Biochemist: The target is the Fe/B12 periplasmic-binding domain-containing protein from Bacteroidota, and the binder is a nanobody. The chosen site mixes positively charged lysines with an exposed tryptophan, phenylalanines and prolines. How does one small surface satisfy both charge and grease? Here are the starting sequences.

Target: MKSSDFKGVFISNPQKPMFTDQLNRTIVLKGIPERIISLVPSQTELLVDLGLGDRIVGLTKFCVHPKNFKRTKTIIGGTKNFHFDKIDGLKPDLIIGNKEENYQEGIDALADKYPVWMSDIANLEDAFAMMRGIGEITGTLSNAEKLVAEIQNDFTFKIPHRGSVLYFIWKDPLMVAGKGTFIDDMLTKAGFQNLMEVSRYPVVGLEEVRSLKPDFLFLSSEPFPFKEKHIAEFKKSIPTAQVFIVDGEIFSWYGSRLKHAAGYFKKMLADF
Starting nanobody: EVQLVESGGGLVQAGGSLRLSCVASGIDIDEDFFAWYRQPPGNERDWVATIGDDQEFDADSVKGRFTVSRDNAKNTLYLQMNSLEPEDTATYYCWDFEDEIWGQGTLVTVSS

Backbone model:
């Protein structure tokens, strides 16, 4: 009992830096990470814009920004199928992923061997928290705060309500962005009411689309390669709706590409 | 460099089965979205089935009769076609959504 009076014996020891990801996991590092594997494209672009391009040693086959990284960095697989032998050969000291885009079994296997920091993004505030969290764990918090402040300032412009929308990400079958997705939040920020109340990315039929009576049909430029012919097909099927192909990276990428998002939404005001 | 080659087509009696193969080269099919389309004689290409990362979809016209699958080790996509009807007569194509690449097609003829 008297030994519990030693408040001094509970003085915290200097320990390896500890961090928390967006899945509330504790990540312990041995030092500032110098060999980073990035498991999702939007966060790969973010790491570059934080000044970490030279620390990226591995990335996925879906990386498109920067355009040259697929040729100059090691491709460790896709977002849902990791090549573990390649990852092990790179000797990473930090791996960064995302809950929705990556797969639990692969992440669990990596976390047994390496520090893994995971994001979980459903809205703009989650994206800002991710940018700060990555800034903290990589030693680039000052750069992350500057980026977040720039994007926050861009979104202070008020965008009026524009009408109702369905946002298509795929055809054959038709799939739309539903409630609670990042795209859903970006549609709201752009001034649109998303009519799809089902969560995630439901398959829909044309009769369902007609019954919802949308003012707009947005055809995402990715992942499905929508073309002018698809605009014509939708206009024929739903003649009361305005149909546009929209930039899927603006609506779905939650990393540093968000610095372009508010400007894109302002341009939509002028064009609609 | 990227190629898709379909095979397994032929003449089959109504009610029969066929399995089509689509061998990919120059790409890794794992996780990517691919589809089967068919073009009946004198008609436009129609969507048949799509396979994604962990989801599979089929058109209403083939619902419950056709199954799409992949074997990543062989870099090959499959279309298992059961309970074939004369209306299923077509040239069948596999399609790579990302690279926007068609195969050359394989003809399926279903006799009545």
């Amino acid at each position: 009992m008297k030994s519990s009076d030693f408040k001094g014996v509970f003085i915290s020891n200097p320990q390896k830096p500890m961090f928390t990801d967006q899945l509330n996991r504790t990540i312990v590092l041995k030092g500032i990470p110098e060999r980073i594997i990035s498991l999702v494209p939007s966060q790969t672009e973010l790491l570059v814009d934080l000044g970490l391009g030279d620390r990226i040693v591995g990335l996925t086959k879906f990386c498109v920004h920067p355009k040259n990284f697929k040729r100059t960095k090691t491709i460790i697989g896709g977002t849902k199928n990791f090549h573990f032998d390649k990852i092990d050969g790179l000797k990473p000291d930090l791996i960064i992923g995302n809950k929705e885009e990556n797969y639990q079994e692969g992440i669990d296997a990596l976390a047994d061997k390496y520090p893994v920091w995971m994001s979980d993004i459903a809205n703009l505030e989650d994206a800002f928290a991710m940018m700060r969290g990555i800034g903290e764990i990589t030693g680039t918090l000052s750069n992350a705060e500057k980026l977040v402040a720039e994007i926050q300032n861009d979104f202070t412009f008020k965008i009026p309500h524009r009408g109702s929308v369905l946002y298509f990400i795929w055809k054959d079958p038709l799939m739309v962005a539903g409630k609670g997705t990042f795209i859903d939040d970006m549609l709201t920020k752009a001034g649109f009411q998303n009519l799809m109340e089902v969560s995630r990315y439901p398959v829909v039929g044309l009769e369902e689309v007609r019954s919802l009576k949308p003012d707009f049909l947005f055809l995402s430029s990715e992942p499905f390669p929508f073309k002018e012919k698809h605009i014509a097909e939708f206009k024929k099927s739903i003649p009361t709706a305005q149909v546009f192909i929209v930039d899927g990276e603006i609506f779905s990428w939650y990393g540093s590409r968000l610095k372009h998002a508010a400007g894109y939404f302002k341009k939509m005001l002028a064009d609609f | 460099e990227v190629q898709l080659v379909e095979s397994g087509g032929g003449l089959v009696q109504a009610g029969g089965s066929l399995r089509l193969s689509c061998v990919a080269s120059g790409i890794d099919i794992d996780e990517d979205f691919f589809a089967w389309y068919r073009q009946p004689p004198g008609n436009e290409r129609d969507w048949v089935a799509t396979i994604g990362d962990d989801q599979e979809f089929d058109a209403d016209s083939v619902k419950g009769r056709f199954t799409v699958s992949r074997d990543n080790a062989k870099n090959t996509l499959y279309l298992q076609m059961n309970s074939l009807e004369p209306e299923d007569t077509a040239t069948y194509y596999c399609w790579d959504f990302e690279d926007e690449i068609w195969g050359q097609g394989t003809l399926v003829t279903v006799s009545s």

Structural biologist: Every structure and binding effect we discuss is computed, not measured, so whether any of these designs really binds is unknown. Numbering is sequential along each chain. In the starting model, CDR1 faces target residues Lys61 and Phe62 and the stretch around Lys80. CDR2 and framework residues Tyr37 and Trp47 sit around target Asp172 and Pro173. CDR3 lies by target Trp170, Phe224, Pro225 and Lys227.

Biochemist: The first round pairs F33I in CDR1 with E100L in CDR3. Phe33 rests against target Trp170; Glu100 touches Pro225 and forms a salt bridge with Lys227. Give a verdict on the pair: tighter, looser, or same predicted binding?

Structural biologist: Looser, by a large predicted margin, so the starting design remains the reference. Ile33 still meets Trp170, and Leu100 still meets Pro225, but the salt bridge is gone. A likely contributor is that leucine offers Lys227 neither charge nor polarity, though the two edits can't be separated.

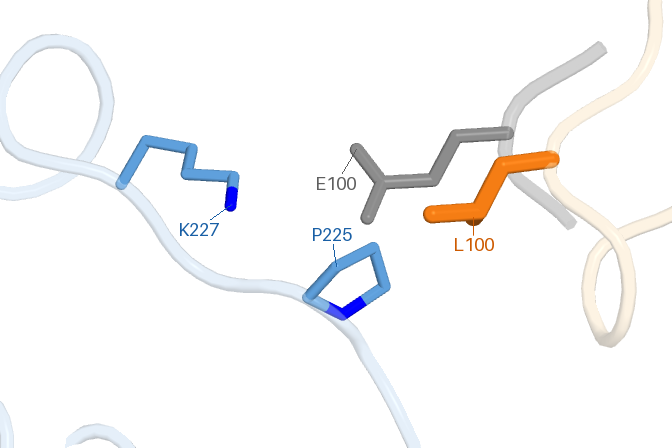
E100L near target Pro225 and Lys227, with the old side chain in gray, the new one in orange and target residues in blue. Dashes in these pictures mark polar contacts in a single prediction; the text follows the consensus of the predictions, so the two can differ.

Biochemist: Next come E31D, F33L and E100K. In CDR1, Glu31 lies along target Phe62, Gly78, Thr79 and Lys80, with hydrogen bonds to Thr79 and to the backbone of Thr79, Lys80 and Asn81. Phe33 and Glu100 are as before. Would you expect this trio to loosen the binder's hold on the target?

Structural biologist: Yes, the prediction is much looser, and the reference stays. The model doesn't settle on a trustworthy placement, so there are no new contacts to read. One plausible factor is E100K, which sets a positive charge where the old residue paired with positive Lys227.

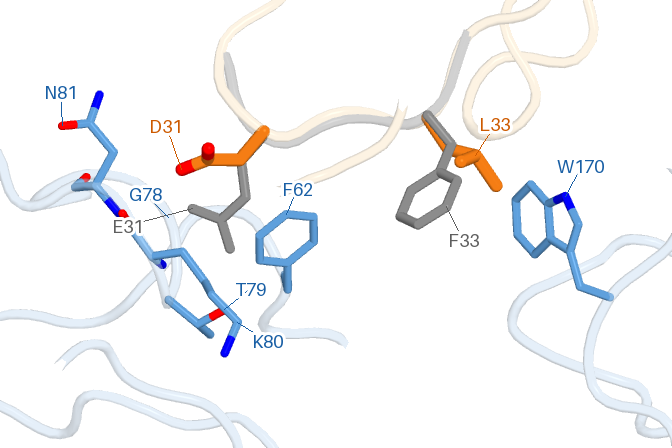
E31D and F33L laid onto the earlier design's pose, near target Phe62, Gly78, Thr79, Lys80, Asn81 and Trp170.

Biochemist: The third round is E31H, T50N and E100Q. Glu31 and Glu100 have the contacts already described, and Thr50 in CDR2 hydrogen-bonds to the backbone of target Asp172. Does the set hurt or help predicted binding?

Structural biologist: Hurts, and badly, by the prediction. The reference is unchanged. Again no reliable placement emerges, so contacts can't explain the result. Two acids disappear from a lysine-bearing site, which may matter, but no single edit can be blamed.

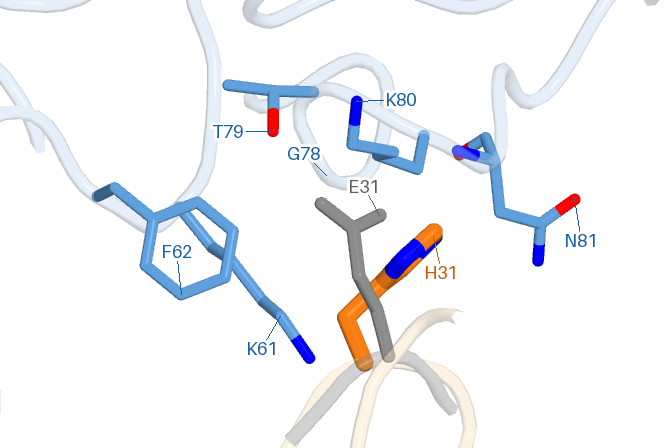
E31H laid onto the earlier design's pose, near target Lys61, Phe62, Gly78, Thr79, Lys80 and Asn81.

Biochemist: Now D30E in CDR1 with F57S in CDR2. Asp30 hydrogen-bonds to target Asn81, and its backbone bonds to Lys61. Phe57 covers Pro173, Met175 and Val203. Tighter, looser, or same?

Structural biologist: Looser, again by a wide predicted margin, so the reference holds. The model can't place this variant with confidence either. My inference is that small, polar serine is a poor cover for a greasy corner, but D30E came along with it.

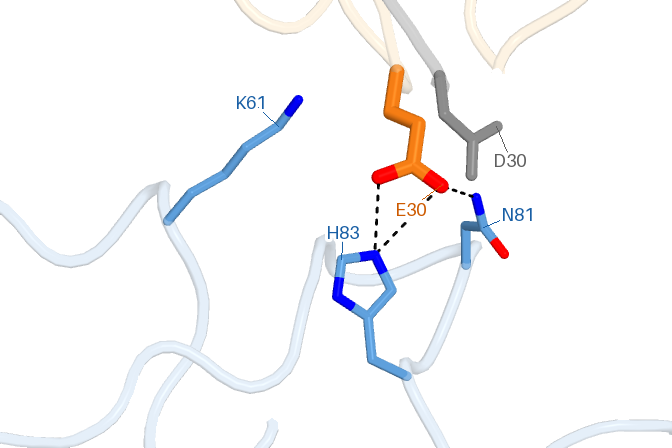
D30E near target Lys61, Asn81 and His83.

Biochemist: Next, G52M and F57Y in CDR2 with F97N in CDR3. Gly52 has no steady target contact, Phe57 covers the greasy corner, and Phe97 rests against target Trp170 and Phe224. Would you expect these to loosen the hold?

Structural biologist: No, they are predicted to tighten it, and plainly. All three carry forward into a new reference. Met52 now reaches Trp170 and Met175. Tyr57 keeps Pro173 and Val203, while Asn97 stays on Trp170 and hydrogen-bonds to the backbone of Pro223. Glu31 also shifts, gaining a salt bridge with Lys61. Added nonpolar contact from methionine is a reasonable partial explanation, but the three edits share the credit.

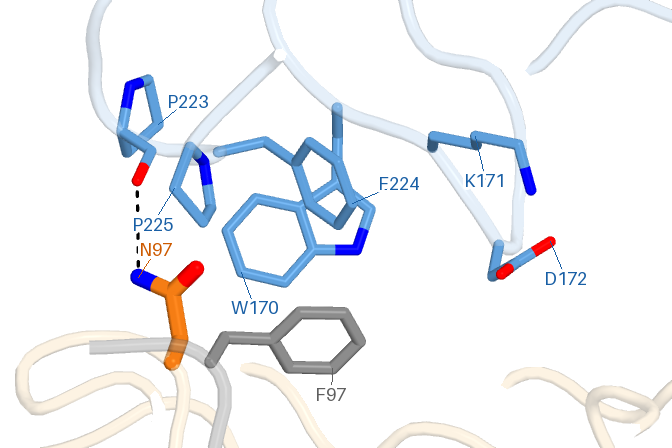
F97N near target Trp170, Lys171, Asp172, Pro223, Phe224 and Pro225.

Biochemist: From that reference, take D53Q in CDR2 with N97G and E98Y in CDR3. Asp53 lies against target Lys80, Asn97 has the contacts just given, and Glu98 touches Phe62 and pairs with Lys61. Does this hurt or help predicted binding?

Structural biologist: Neither; the prediction is about level, so the reference stays. Gln53 still meets Lys80, Gly97 only grazes Pro225, and Tyr98 remains on Phe62. Perhaps tyrosine's aromatic ring against Phe62 offsets the lost charge pair, but the edits aren't isolated.

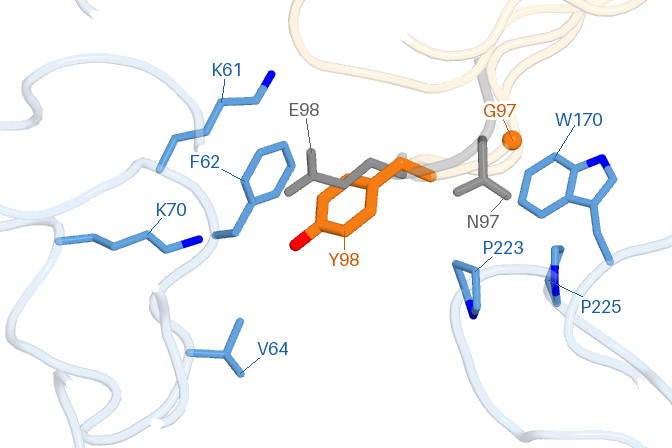
N97G and E98Y near target Lys61, Phe62, Val64, Lys70, Trp170, Pro223 and Pro225.

Biochemist: Then I27V in CDR1 and E100N in CDR3. Ile27 has no steady contact; Glu100 still touches target Pro225 and pairs with Lys227. Tighter, looser, or same?

Structural biologist: About the same, as predicted, and the reference is kept. Val27 comes just within reach of Lys61. Asn100 skims Pro225 and loses the salt bridge, while the binder's Trp95 gains contact with target Trp170. That new aromatic contact may compensate for the lost charge pair.

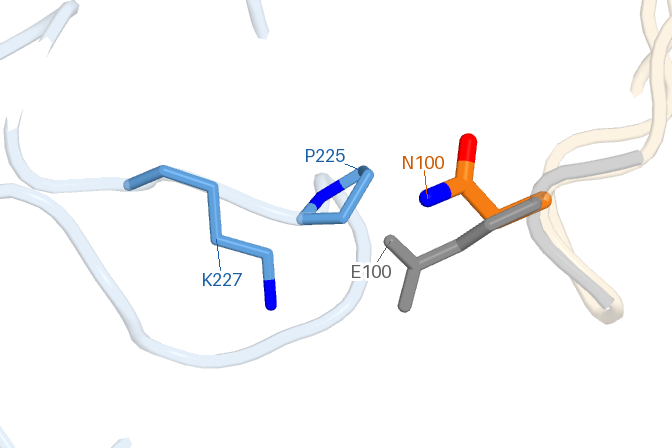
E100N near target Pro225 and Lys227.

Biochemist: A CDR1 round: D28Y, D30R and F33L. Asp28 sits at the edge of target Lys61 and His83, Asp30 touches and hydrogen-bonds to Asn81, and Phe33 rests on Trp170. Would you expect a looser hold?

Structural biologist: Yes, far looser in the prediction; the reference doesn't move. Tyr28 lies against His83, Arg30 has only slight contact with Asn81 and Glu105, and Leu33 still meets Trp170. In CDR3, Trp95 loses Phe224 and Pro225, and Glu100 loses Lys227. Replacing an acid with arginine near Lys61 plausibly adds repulsion, though it is one change of three.

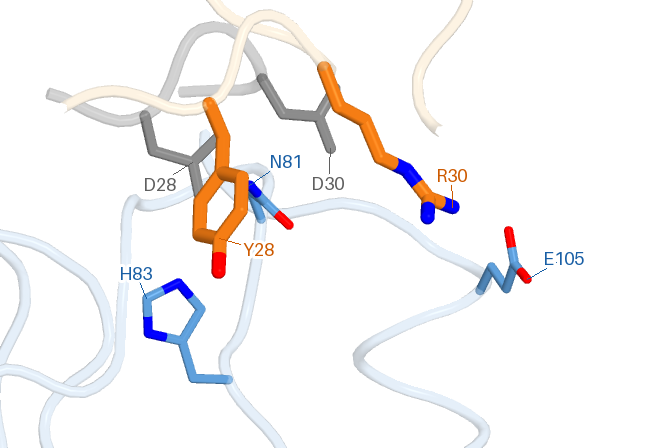
D30R and D28Y near target Asn81, His83 and Glu105.

Biochemist: Next, E31D, T50A and N97R. In this reference Glu31 pairs with target Lys61, touches Gly77, Gly78 and Asn81, and hydrogen-bonds to His83 and the backbone of Gly78. Thr50 touches Trp170 and bonds to the Asp172 backbone; Asn97 is unchanged. Does this hurt or help?

Structural biologist: Hurts, with a large predicted loss, so the reference remains. Asp31 keeps Lys61 and Gly78, and Arg97 even adds Pro223 and Pro225 to its contacts. Ala50, however, barely reaches Asp172. Alanine's side chain can't hydrogen-bond, which may explain part of the loss.

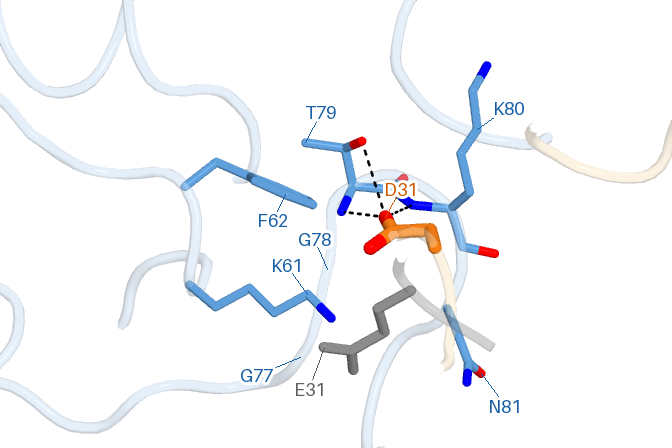
E31D near target Lys61, Phe62, Gly77, Gly78, Thr79, Lys80 and Asn81.

Biochemist: Now D32E in CDR1, D53N in CDR2 and N97H in CDR3. Asp32 pairs with target Lys61, Asp53 lies on Lys80, and Asn97 is still on Trp170 and bonded to the Pro223 backbone. Tighter, looser, or same?

Structural biologist: Roughly the same by prediction, with no change of reference. Glu32 and Asn53 each make only marginal contact with their lysines, and His97 keeps Trp170 but not the backbone bond. Glutamate does preserve the negative charge near Lys61, which may help. Still, the thinner contacts would suggest a loss that the prediction doesn't show.

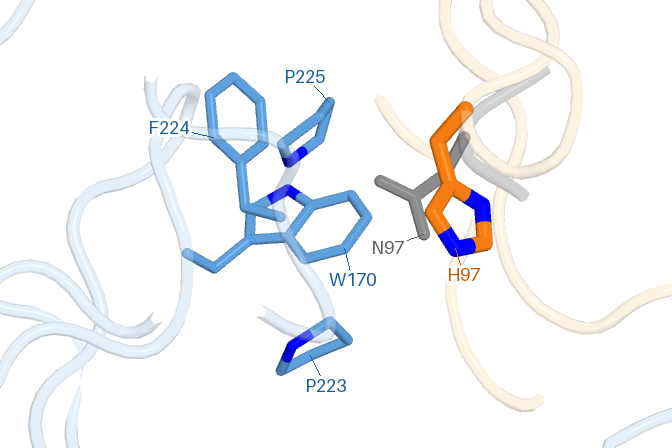
N97H near target Trp170, Pro223, Phe224 and Pro225.

Biochemist: Consider D28V with T50R. Asp28 is at the fringe of target Lys61 and His83; Thr50 touches Trp170 and bonds to the Asp172 backbone. Would this loosen the hold?

Structural biologist: Yes, it is predicted to loosen it plainly, and the reference stands. Val28 has no steady contact. Arg50 keeps both of Thr50's interactions, so contacts at that position don't explain the drop. Elsewhere Glu31 loses its salt bridge with Lys61, a possible contributor.

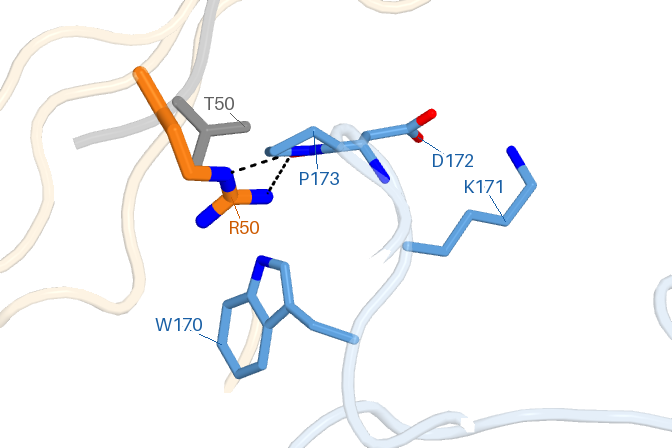
T50R near target Trp170, Lys171, Asp172 and Pro173.

Biochemist: Then D30V, D53E and Y57G. Asp30 touches and hydrogen-bonds to target Asn81, Asp53 lies on Lys80, and Tyr57 covers Pro173 and Val203. Hurt or help?

Structural biologist: Hurts, severely in the prediction, so the reference stays. Val30 still touches Asn81, and its backbone bonds to Lys61, but the side-chain hydrogen bond is lost. Glu53 keeps Lys80. Gly57 touches nothing steadily; having no side chain, it leaves the greasy corner uncovered, which probably contributes.

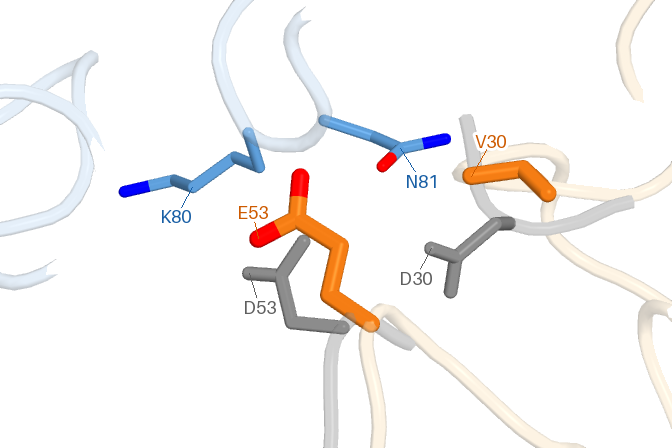
D30V and D53E near target Lys80 and Asn81.

Biochemist: Next is E31D with E100Y. Glu31 pairs with target Lys61 and contacts the Gly77 to Asn81 stretch and His83; Glu100 touches Pro225 and pairs with Lys227. Tighter, looser, or same?

Structural biologist: Looser, a plain predicted loss, and the reference is retained. Asp31 keeps only Gly78, and Tyr100 keeps only Pro225. Asn97 also drops its bond to the Pro223 backbone. Losing salt bridges to two different lysines at once is a plausible cause.

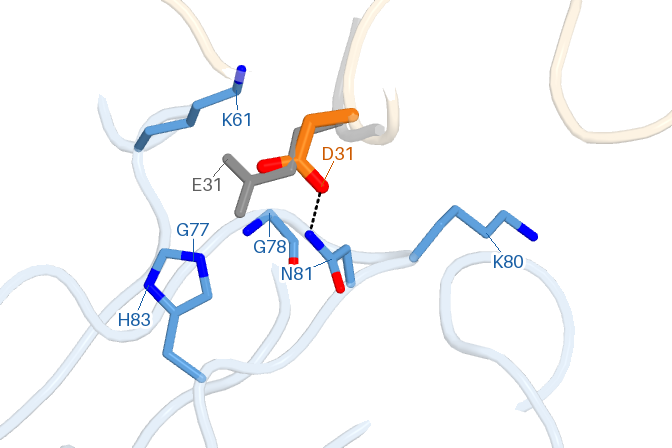
E31D near target Lys61, Gly77, Gly78, Lys80, Asn81 and His83.

Biochemist: What about D32S with Y57R? Asp32 pairs with target Lys61, and Tyr57 lies on Pro173 and Val203. Would you expect a looser hold?

Structural biologist: Yes, plainly looser as modelled, leaving the reference in place. Arg57 holds on to Pro173 and Val203, but Ser32 has no steady contact. Uncharged serine can't form a salt bridge with Lys61, a likely part of the loss.

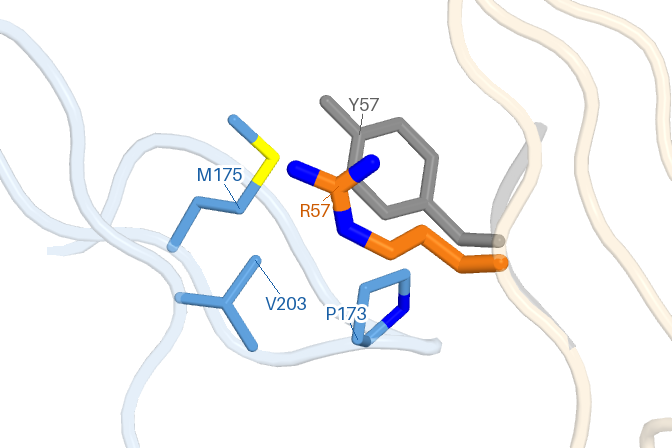
Y57R near target Pro173, Met175 and Val203.

Biochemist: Now E31G in CDR1 with E100D in CDR3, at the same two acids, whose contacts with the target are unchanged in the reference. Does the pair hurt or help?

Structural biologist: Helps, with a plain predicted gain. Both edits carry forward, joining Met52, Tyr57 and Asn97 in a new reference. Gly31 gives up nearly everything, merely brushing Asn81, while Asp100 keeps both Pro225 and the Lys227 salt bridge. The backbones of Asp28 and Asp30 now hydrogen-bond to Lys61, and Trp95 reaches Trp170. Those gains may outweigh the loss at position 31, but the contacts don't settle it.

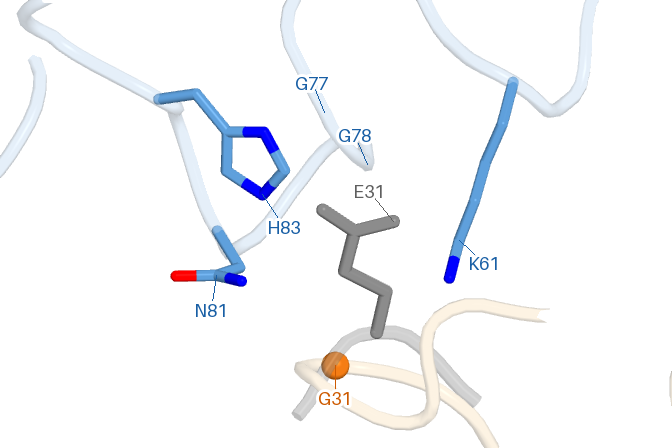
E31G near target Lys61, Gly77, Gly78, Asn81 and His83.

Biochemist: From there, D28Q and F33M in CDR1 with N97D in CDR3. Asp28 bonds to target Lys61 through its backbone; Phe33 and Asn97 both rest on Trp170. Tighter, looser, or same?

Structural biologist: Looser, by a wide predicted margin, so the reference stays. Yet Gln28 keeps its backbone bond, Met33 touches Trp170 and Pro223, and Asp97 stays on Trp170. Only Thr50 loses Trp170. The contacts explain little; losing the aromatic ring at position 33 is one possible factor.

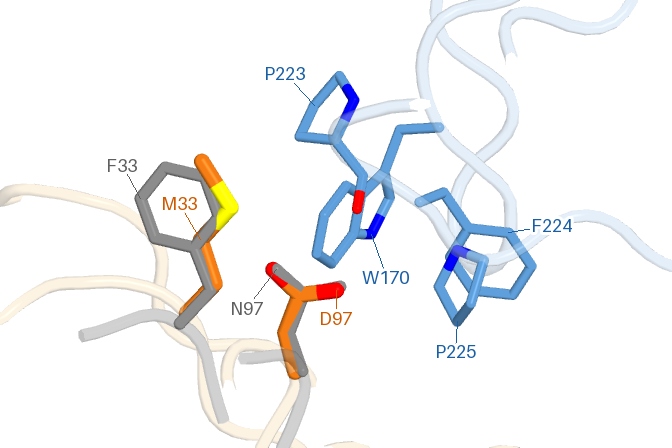
N97D and F33M near target Trp170, Pro223, Phe224 and Pro225.

Biochemist: And D30E in CDR1, E56T in CDR2 and E98L in CDR3? Asp30 touches and hydrogen-bonds to target Asn81, with a backbone bond to Lys61. Glu56 has no steady contact, and Glu98 touches Phe62. Would this loosen the hold?

Structural biologist: No, the predicted hold is about unchanged, and the reference stays. Glu30 keeps those interactions and adds His83. Thr56 still touches nothing steadily, and Leu98 stays on Phe62. Glutamate retains the acid's charge and leucine suits a greasy neighbor, which fits a level result.

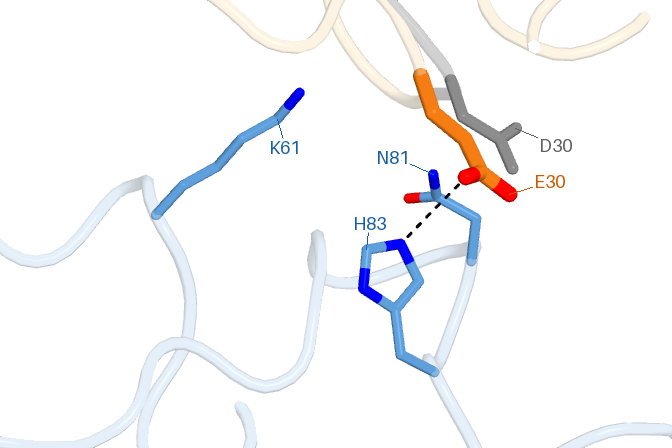
D30E near target Lys61, Asn81 and His83.

Biochemist: So which design finishes on top?

Structural biologist: The one carrying G52M, F57Y, F97N, E31G and E100D. Its predicted binding is far better than the starting design's, and its modelled interface is confident.

Best design: EVQLVESGGGLVQAGGSLRLSCVASGIDIDGDFFAWYRQPPGNERDWVATIMDDQEYDADSVKGRFTVSRDNAKNTLYLQMNSLEPEDTATYYCWDNEDDIWGQGTLVTVSS

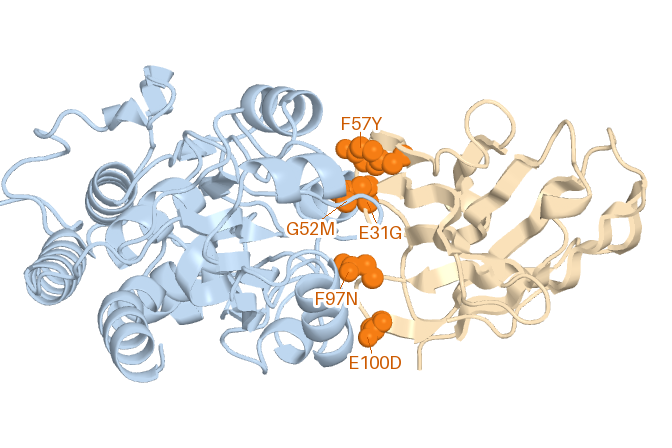
The whole final complex, with the target in pale blue, the binder in pale orange and the side chains that differ from the start as orange spheres.

Biochemist: Then what does this target want from a binder?

Structural biologist: The predictions favor acids facing the lysines. Keep an acid at 30, where arginine and valine both appear in much weaker sets, and at 32, where glutamate appears in a level set and serine in a weaker one. At 100, aspartate is in the best design, but asparagine in a level set shows the Lys227 salt bridge isn't strictly required. Avoid lysine or leucine there.

For the greasy side, they favor Phe33 against Trp170; isoleucine, leucine and methionine all appear in far weaker sets. They also favor an aromatic residue at 57 over serine, glycine or arginine, and methionine at 52. Keep Thr50 by Asp172, since every set replacing it does worse. Tyr37 and Trp47 also hold Asp172 in the model, but were never varied.

At 97, asparagine is in the best design, glycine and histidine look tolerable, and arginine and aspartate are best avoided. Positions 53 and 98 seem forgiving, provided 98 still covers Phe62. Position 31 is the puzzle: glycine is in the best design, while aspartate and histidine appear only in weaker sets. Because the edits came in groups, these are leanings, not isolated effects.